# Refining a minibinder against pyridoxamine 5'-phosphate oxidase

The surface this binder covered on pyridoxamine 5'-phosphate oxidase from Actinopolymorpha was a largely hydrophobic face of β-strands, with a loop at one edge. The binder, 84 residues long, lay across it mainly with its first two helices. Every structure and outcome described here came from a model's prediction, and none from an experiment.

Target sequence: MSHNQQAVELSQAECLHLLNETFTGRVVHTHNALPEVEPVAYVMVGTSAVVRTAPGSSLANTLDQTIVAFEVDSVSSDLCDGWTVTGVGSAVLVTDPCRYLAGHSLPPAWKDGDETSAFVRIRLQLVHGRRLTTRPATVPAGADGVETAPAAWLWTELP

Starting binder: MTEEEFIELIGDHALKDLAKARRTGDERWIKGAVFLLRMGFSVMDLEQRRELLRYMKEKKPGLYELFLSFLKRHPELFEYFFGN

Modelled complex:
Amino acid sequence: MSHNQQAVELSQAECLHLLNETFTGRVVHTHNALPEVEPVAYVMVGTSAVVRTAPGSSLANTLDQTIVAFEVDSVSSDLCDGWTVTGVGSAVLVTDPCRYLAGHSLPPAWKDGDETSAFVRIRLQLVHGRRLTTRPATVPAGADGVETAPAAWLWTELP
Amino acid sequence: MTEEEFIELIGDHALKDLAKARRTGDERWIKGAVFLLRMGFSVMDLEQRRELLRYMKEKKPGLYELFLSFLKRHPELFEYFFGN
């Protein structure tokens, strides 16, 4: 079912809801003055995204005490709904992960007992989200009033 | 931490990178500060953006001038931060 929706900003509550329903995201940070993007699995704890870093990885130390962006998005298979949520916040190394995560449901892979894993908490201090305007491909053979190719259906009207 | 305190924290990190750029002569640190500020802007409204820049200017005017001089050499970035 195709529907041409205007881009609509998401409320803070909607952003938190979507973050709680999603389990993969991207950490965007600078390392030695260069931008780096790290895809991660995460769990929300309050308003923080908690990320497990790979065993033996220096990523946790690299992120500790830095400002990062954390981005999550989705587009439905019928292309009628899409959204993106970006938070910006402080990343800190979790110093006592067992105590910090006590009482929270953890992904099964996090319970494998690997003692070299570290966890990073990203406190999402500022969050912005919006619906992505996704348009069914309307550059088809034979369609009247054919629009230009949808090369730029990305959200680009951010303030 | 309040949103205002967090905006100032972003500014502090950007100023730290700018200070490193001035100390080392390595322009990569200016580019890093610009990237950090753009990450912040992506989740801020106009008033928050103005507060961030005002904070940086008031706290370390010399480093703010370094940031501005870089932007003036890159008109697309100047437009991004000060457009309209």

In the binder's first helix, Phe6 touched target residues Ile67, Val88, Gly89, Gln125 and Leu126, while the binder's Leu9 and His13 also leaned on Ile67. Along the second helix, Trp29 met the target loop at Asn32 and Ala33, and Phe35, Leu36, Met39 and Val43 rested on the strands. Each step mutated the best design so far, called the reference, and was judged against it.

1. E3Q was predicted to improve binding. Glu3, in the first helix, had rested against target Leu126. Gln3 kept that contact and added a hydrogen bond to the backbone of target Gln125, and the backbone of binder Met1 also bonded to Gln125. An amide can donate a hydrogen bond where a carboxylate cannot, which may explain the gain. This variant became the reference.

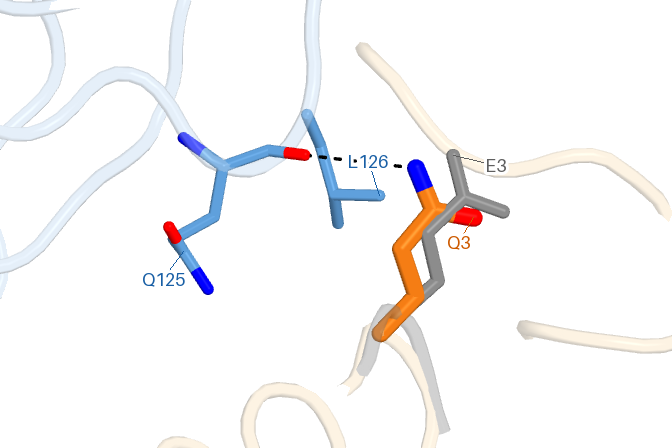
E3Q is shown with the old side chain in gray, the new one in orange, and target Gln125 and Leu126 in blue. Only one of the repeated predictions is pictured each time, with dashes for its possible hydrogen bonds; the text counts only contacts that most of the models share.

2. What L36W did to predicted binding was reduce it sharply. Leu36, in the second helix, had touched target Ile67, but with tryptophan there the binder could not be placed reliably. The much larger ring may have lacked room among its neighbors in this design. The reference was unchanged.

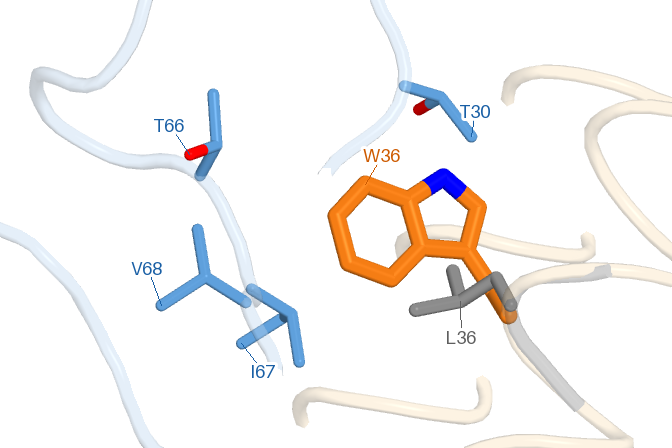
The L36W variant is laid onto the earlier pose, beside target Thr30, Thr66, Ile67 and Val68.

3. M1Y with R28Y, set against the reference, was expected to bind far more weakly. The backbone of Met1, at the binder's tip, had bonded to target Gln125, while Arg28 in the second helix only grazed target Ala33. The variant gave no trustworthy arrangement, so its contacts could not explain the loss, and the pair was dropped.

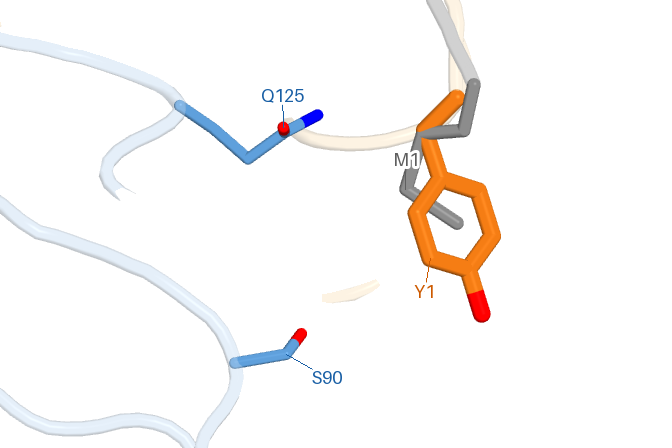
M1Y is shown near target Ser90 and Gln125, with the variant laid onto the earlier pose.

4. L9F with H13F probably impaired binding, according to the model. Both first-helix residues had leaned on target Ile67, and the variant's placement was uncertain. Two rigid phenyl rings one turn apart may have crowded that isoleucine, though neither was tested alone. Leu9 and His13 stayed.

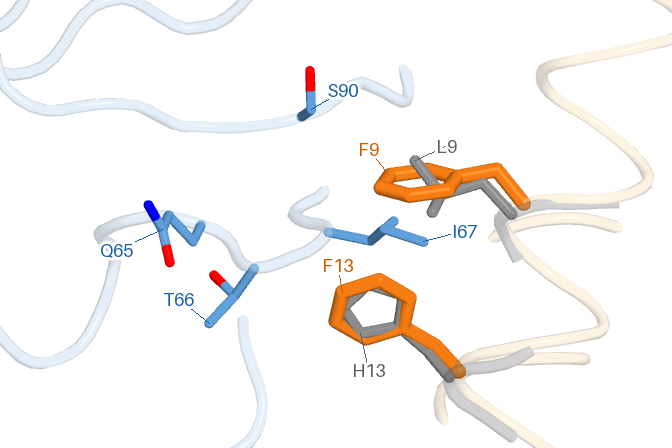
L9F and H13F are shown with target Gln65, Thr66, Ile67 and Ser90.

5. What G32A did to predicted binding was essentially nothing. Gly32, in the second helix, had only brushed target Thr30 and Ala33, and the new methyl group settled against Ala33. Alanine generally suits a helix better than glycine does, but this small addition brought no clear benefit, and the reference remained as it was.

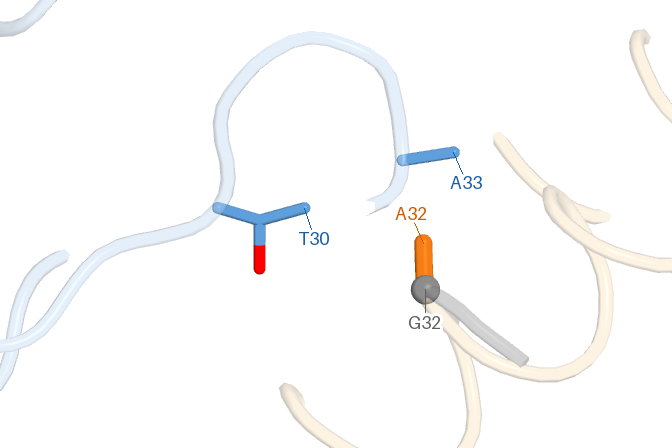
G32A is shown beside target Thr30 and Ala33.

6. R28Y alone, compared with the reference, was predicted to bind more weakly. Where arginine had hardly reached target Ala33, tyrosine lay against target Asn32, Ala33 and Leu34 and hydrogen-bonded to the backbone of Asn32. These added contacts did not explain the decline, a reminder that touching more of the target need not make a better design. Arg28 was retained.

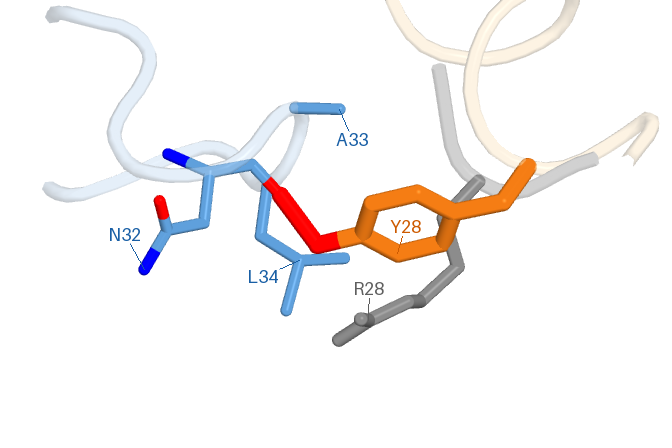
R28Y is shown with target Asn32, Ala33 and Leu34.

7. I10L with G32A improved binding in the prediction. Ile10, in the first helix, had only skimmed target Ile67 and Val88, whereas Leu10 packed against Ile67. Binder Ala32 again met target Ala33. Since G32A alone had been neutral, the gain probably came from I10L or from the combination. Leucine branches farther from the backbone than isoleucine, which may have helped both its reach and the helix. Both mutations joined E3Q in the reference.

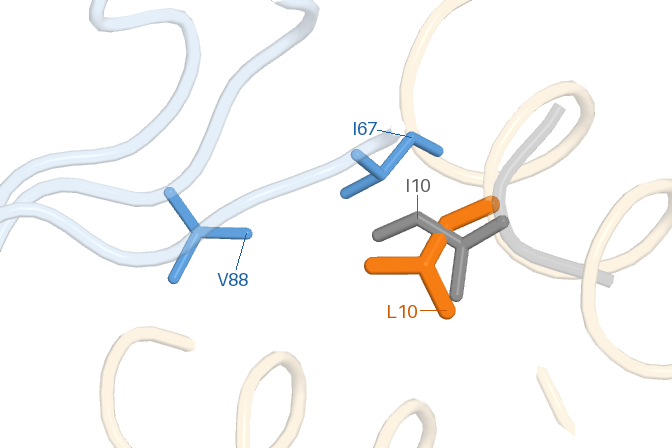
I10L is shown beside target Ile67 and Val88.

8. The computed effect of L10E with M39R was to reduce binding greatly. Leu10 had touched target Ile67, and Met39 in the second helix had lain on target Val68 and Ala69. No dependable complex emerged for the variant. Burying charges against this nonpolar patch was probably costly, although the share of each mutation was unknown. Neither was kept.

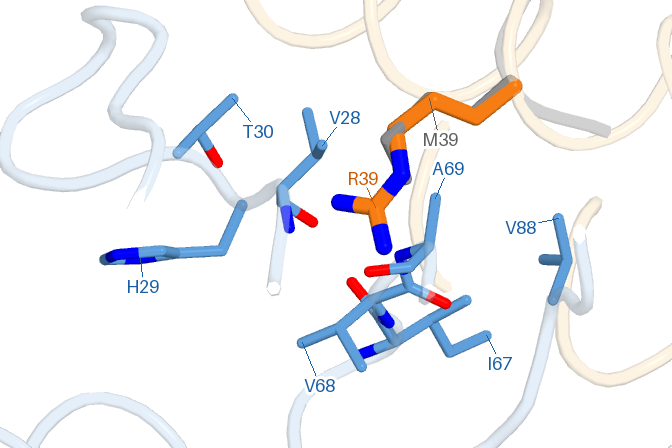
M39R is shown near target Val28, Ile67, Val68, Ala69 and Val88, with the variant laid onto the earlier pose.

9. The K57R variant and the reference were expected to bind about equally. Position 57, in the third helix, made no lasting contact with the target as either lysine or arginine. Trading one positive side chain for another outside the interface apparently mattered little, and Lys57 stayed.

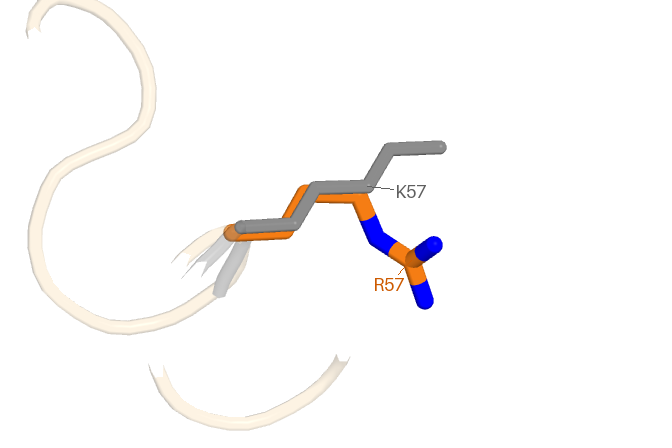
K57R is shown with no target residue close enough to be drawn.

10. Q3E with M44L was predicted to impair binding severely. In this reference, Gln3 and the loop residue Met44 both touched target Leu126, and the variant could not be positioned with confidence. Q3E reversed the helpful mutation of step 1, while leucine offered less reach and flexibility than methionine. Either or both may have contributed, and the pair was discarded.

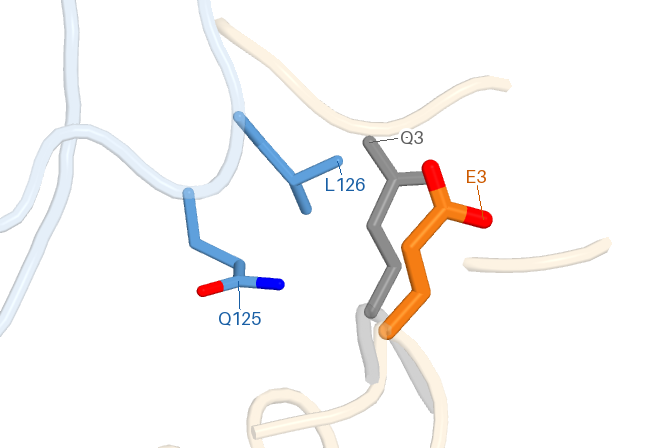
Q3E is shown with target Gln125 and Leu126.

11. What F35A did to modelled binding was weaken it greatly. The ring of Phe35, in the second helix, had covered target Val28, Thr30 and Pro35, whereas alanine scarcely reached Thr30. Removing the ring probably left that patch uncovered and gave up substantial hydrophobic packing. Phe35 was kept.

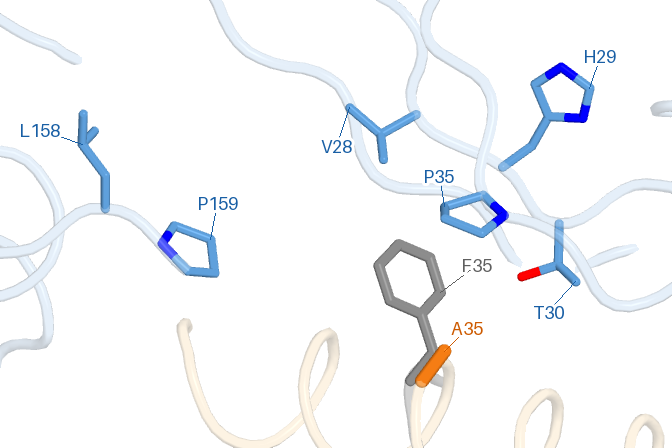
F35A is shown among target residues including Val28, His29, Thr30 and Pro35.

12. L10V, set against the reference, was computed to bind far more weakly. The shorter valine all but lost leucine's contact with target Ile67, and binder Met39 no longer touched target Val68. New contacts from binder Met1 to target Gln125 and from binder Val43 to target Gly87 did not compensate. Valine, like the original isoleucine, branches close to the backbone, suggesting that shape mattered here as well as hydrophobicity. Leu10 stayed.

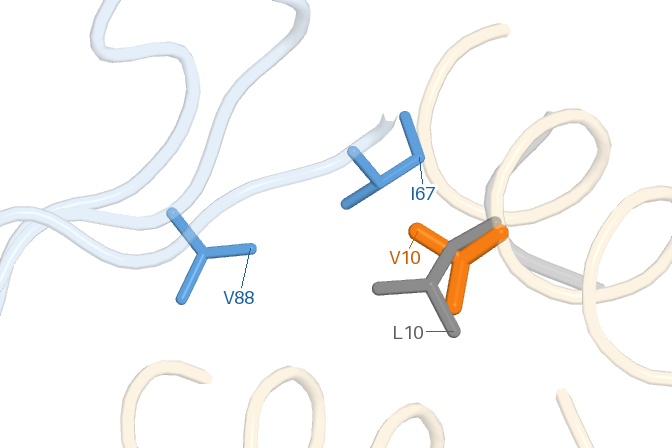
L10V is shown beside target Ile67 and Val88.

13. L36W, now made alongside Leu10 and Ala32, was predicted to improve binding. Leucine had touched only target Ile67, but tryptophan spread over His29, Thr30, Ile67, Val68 and Ala69 and hydrogen-bonded to Thr30. Its broad ring and NH group seemed well suited to this partly polar patch. The binder shifted, parting its Leu10 from target Ile67 and its Met39 from target Val68. The same mutation had fared very badly in step 2, so I10L, G32A or both presumably allowed an arrangement that accommodated the ring. This variant became the reference.

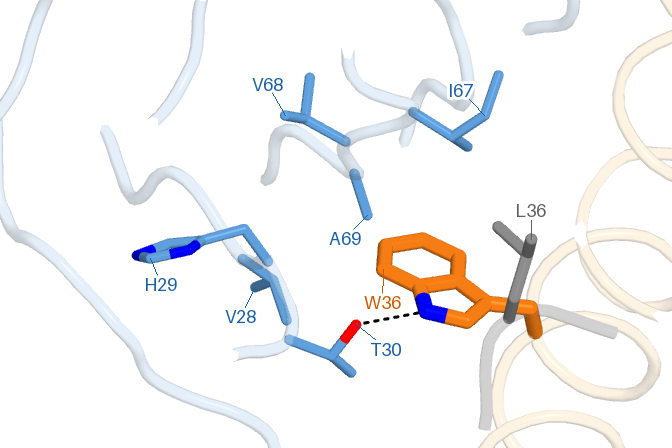
L36W is shown with target Val28, His29, Thr30, Ile67, Val68 and Ala69.

14. What E8K did to predicted binding was next to nothing. Although position 8 lay in the first helix, neither glutamate nor lysine engaged the target consistently. That probably explains why even a reversal of charge was tolerated. The mutation was not carried forward.

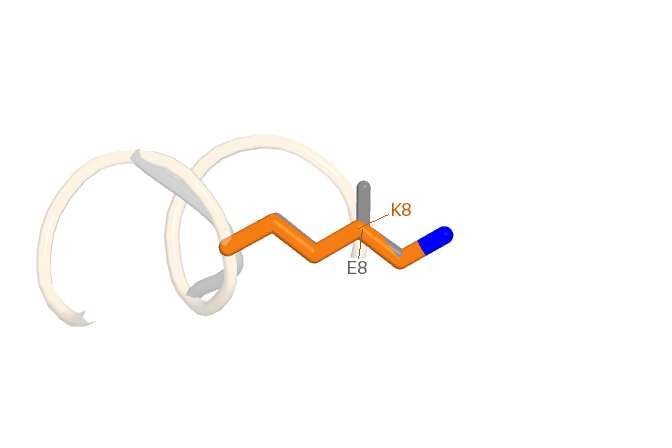
E8K is shown with no target residue near enough to appear.

15. F6Y, compared with the reference, was expected to bind much more weakly. Tyrosine kept the ring's contacts with target Gly89, Gln125 and Leu126 but left Ile67 and Val88, instead touching target Arg123 and bonding to its backbone. The binder shifted, and its Gln3 lost the hydrogen bond to target Gln125. The hydroxyl's need for a polar partner may have drawn the ring out of its hydrophobic seat. Phe6 was retained.

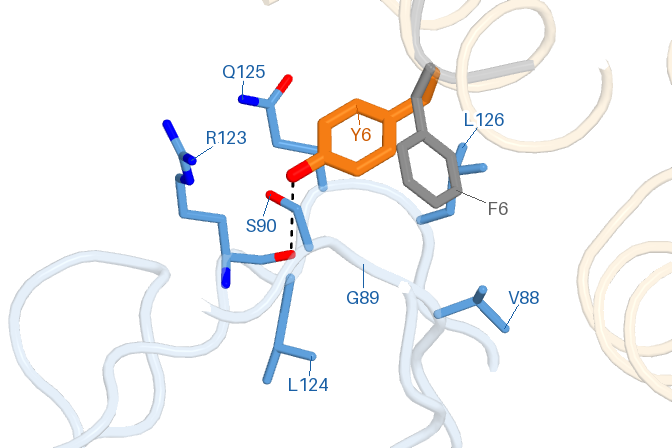
F6Y is shown near target Val88, Gly89, Arg123, Gln125 and Leu126, with the old binder laid onto the new pose.

16. F6H with L9I greatly impaired binding in the model, and the binder had no reliable placement. Histidine put a smaller, polar ring where Phe6 had spanned target Ile67, Val88 and Leu126, and isoleucine changed the shape of binder residue 9, another partner of Ile67. A need for a nonpolar ring at position 6 would fit both this step and the previous one, but L9I could also have contributed. Both were dropped.

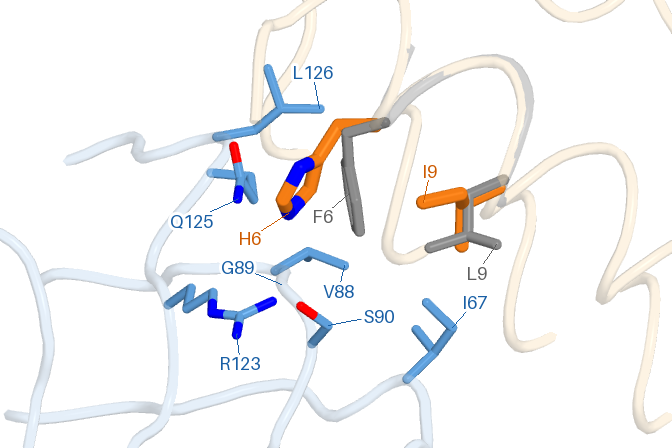
F6H and L9I are shown near target Ile67, Val88, Gly89, Gln125 and Leu126, with the variant laid onto the earlier pose.

17. What F78Y did to predicted binding was reduce it sharply. Neither residue at this fifth-helix position held a contact with the target. Elsewhere, binder Trp36 gained a contact with target Val28, while binder Gln3 lost its hydrogen bond to target Gln125. These changes hardly accounted for so large a decline, though the hydroxyl may have disturbed the binder's own packing. Phe78 stayed.

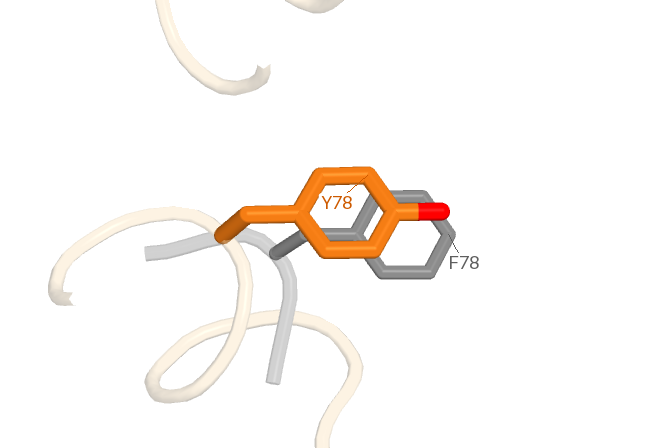
F78Y is shown with no target residue within drawing distance.

The best design overall was the reference from step 13, carrying E3Q, I10L, G32A and L36W. It was predicted to bind far better than the starting design, and its interface was modelled with confidence.

Final binder: MTQEEFIELLGDHALKDLAKARRTGDERWIKAAVFWLRMGFSVMDLEQRRELLRYMKEKKPGLYELFLSFLKRHPELFEYFFGN

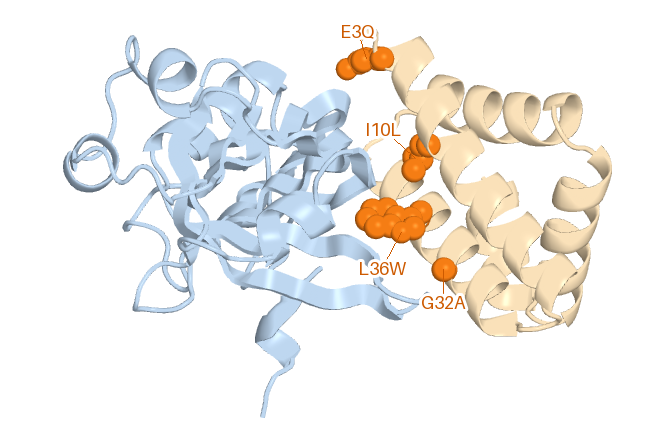
The final complex is shown with the target in pale blue, the binder in pale orange, and the side chains that differ from the start as orange spheres.

For this target, the predictions favored broad hydrophobic coverage of the strands by three aromatic binder residues. Phe6 supplied a nonpolar ring against target Ile67, Val88 and Leu126, and Phe35 supplied bulk over target Val28, Thr30 and Pro35. Trp36 bridged target Thr30 and the strand from Ile67 to Ala69, but was favored only once the binder had leucine at position 10 and alanine at position 32. At the rim, a neutral amide at binder position 3 suited the backbone of target Gln125. The binder's Leu9, His13, Trp29, Met39, Val43 and Met44 completed the mostly nonpolar face, though none was mutated on its own.

The predictions disfavored polar rings at binder position 6, valine at 10, alanine at 35, and tyrosine at 28 or 78. They also went against paired charges at 10 and 39, paired phenylalanines at 9 and 13, and glutamate at 3 combined with leucine at 44. They favored keeping the hydrophobic anchors seated over gaining a hydrogen bond at their expense.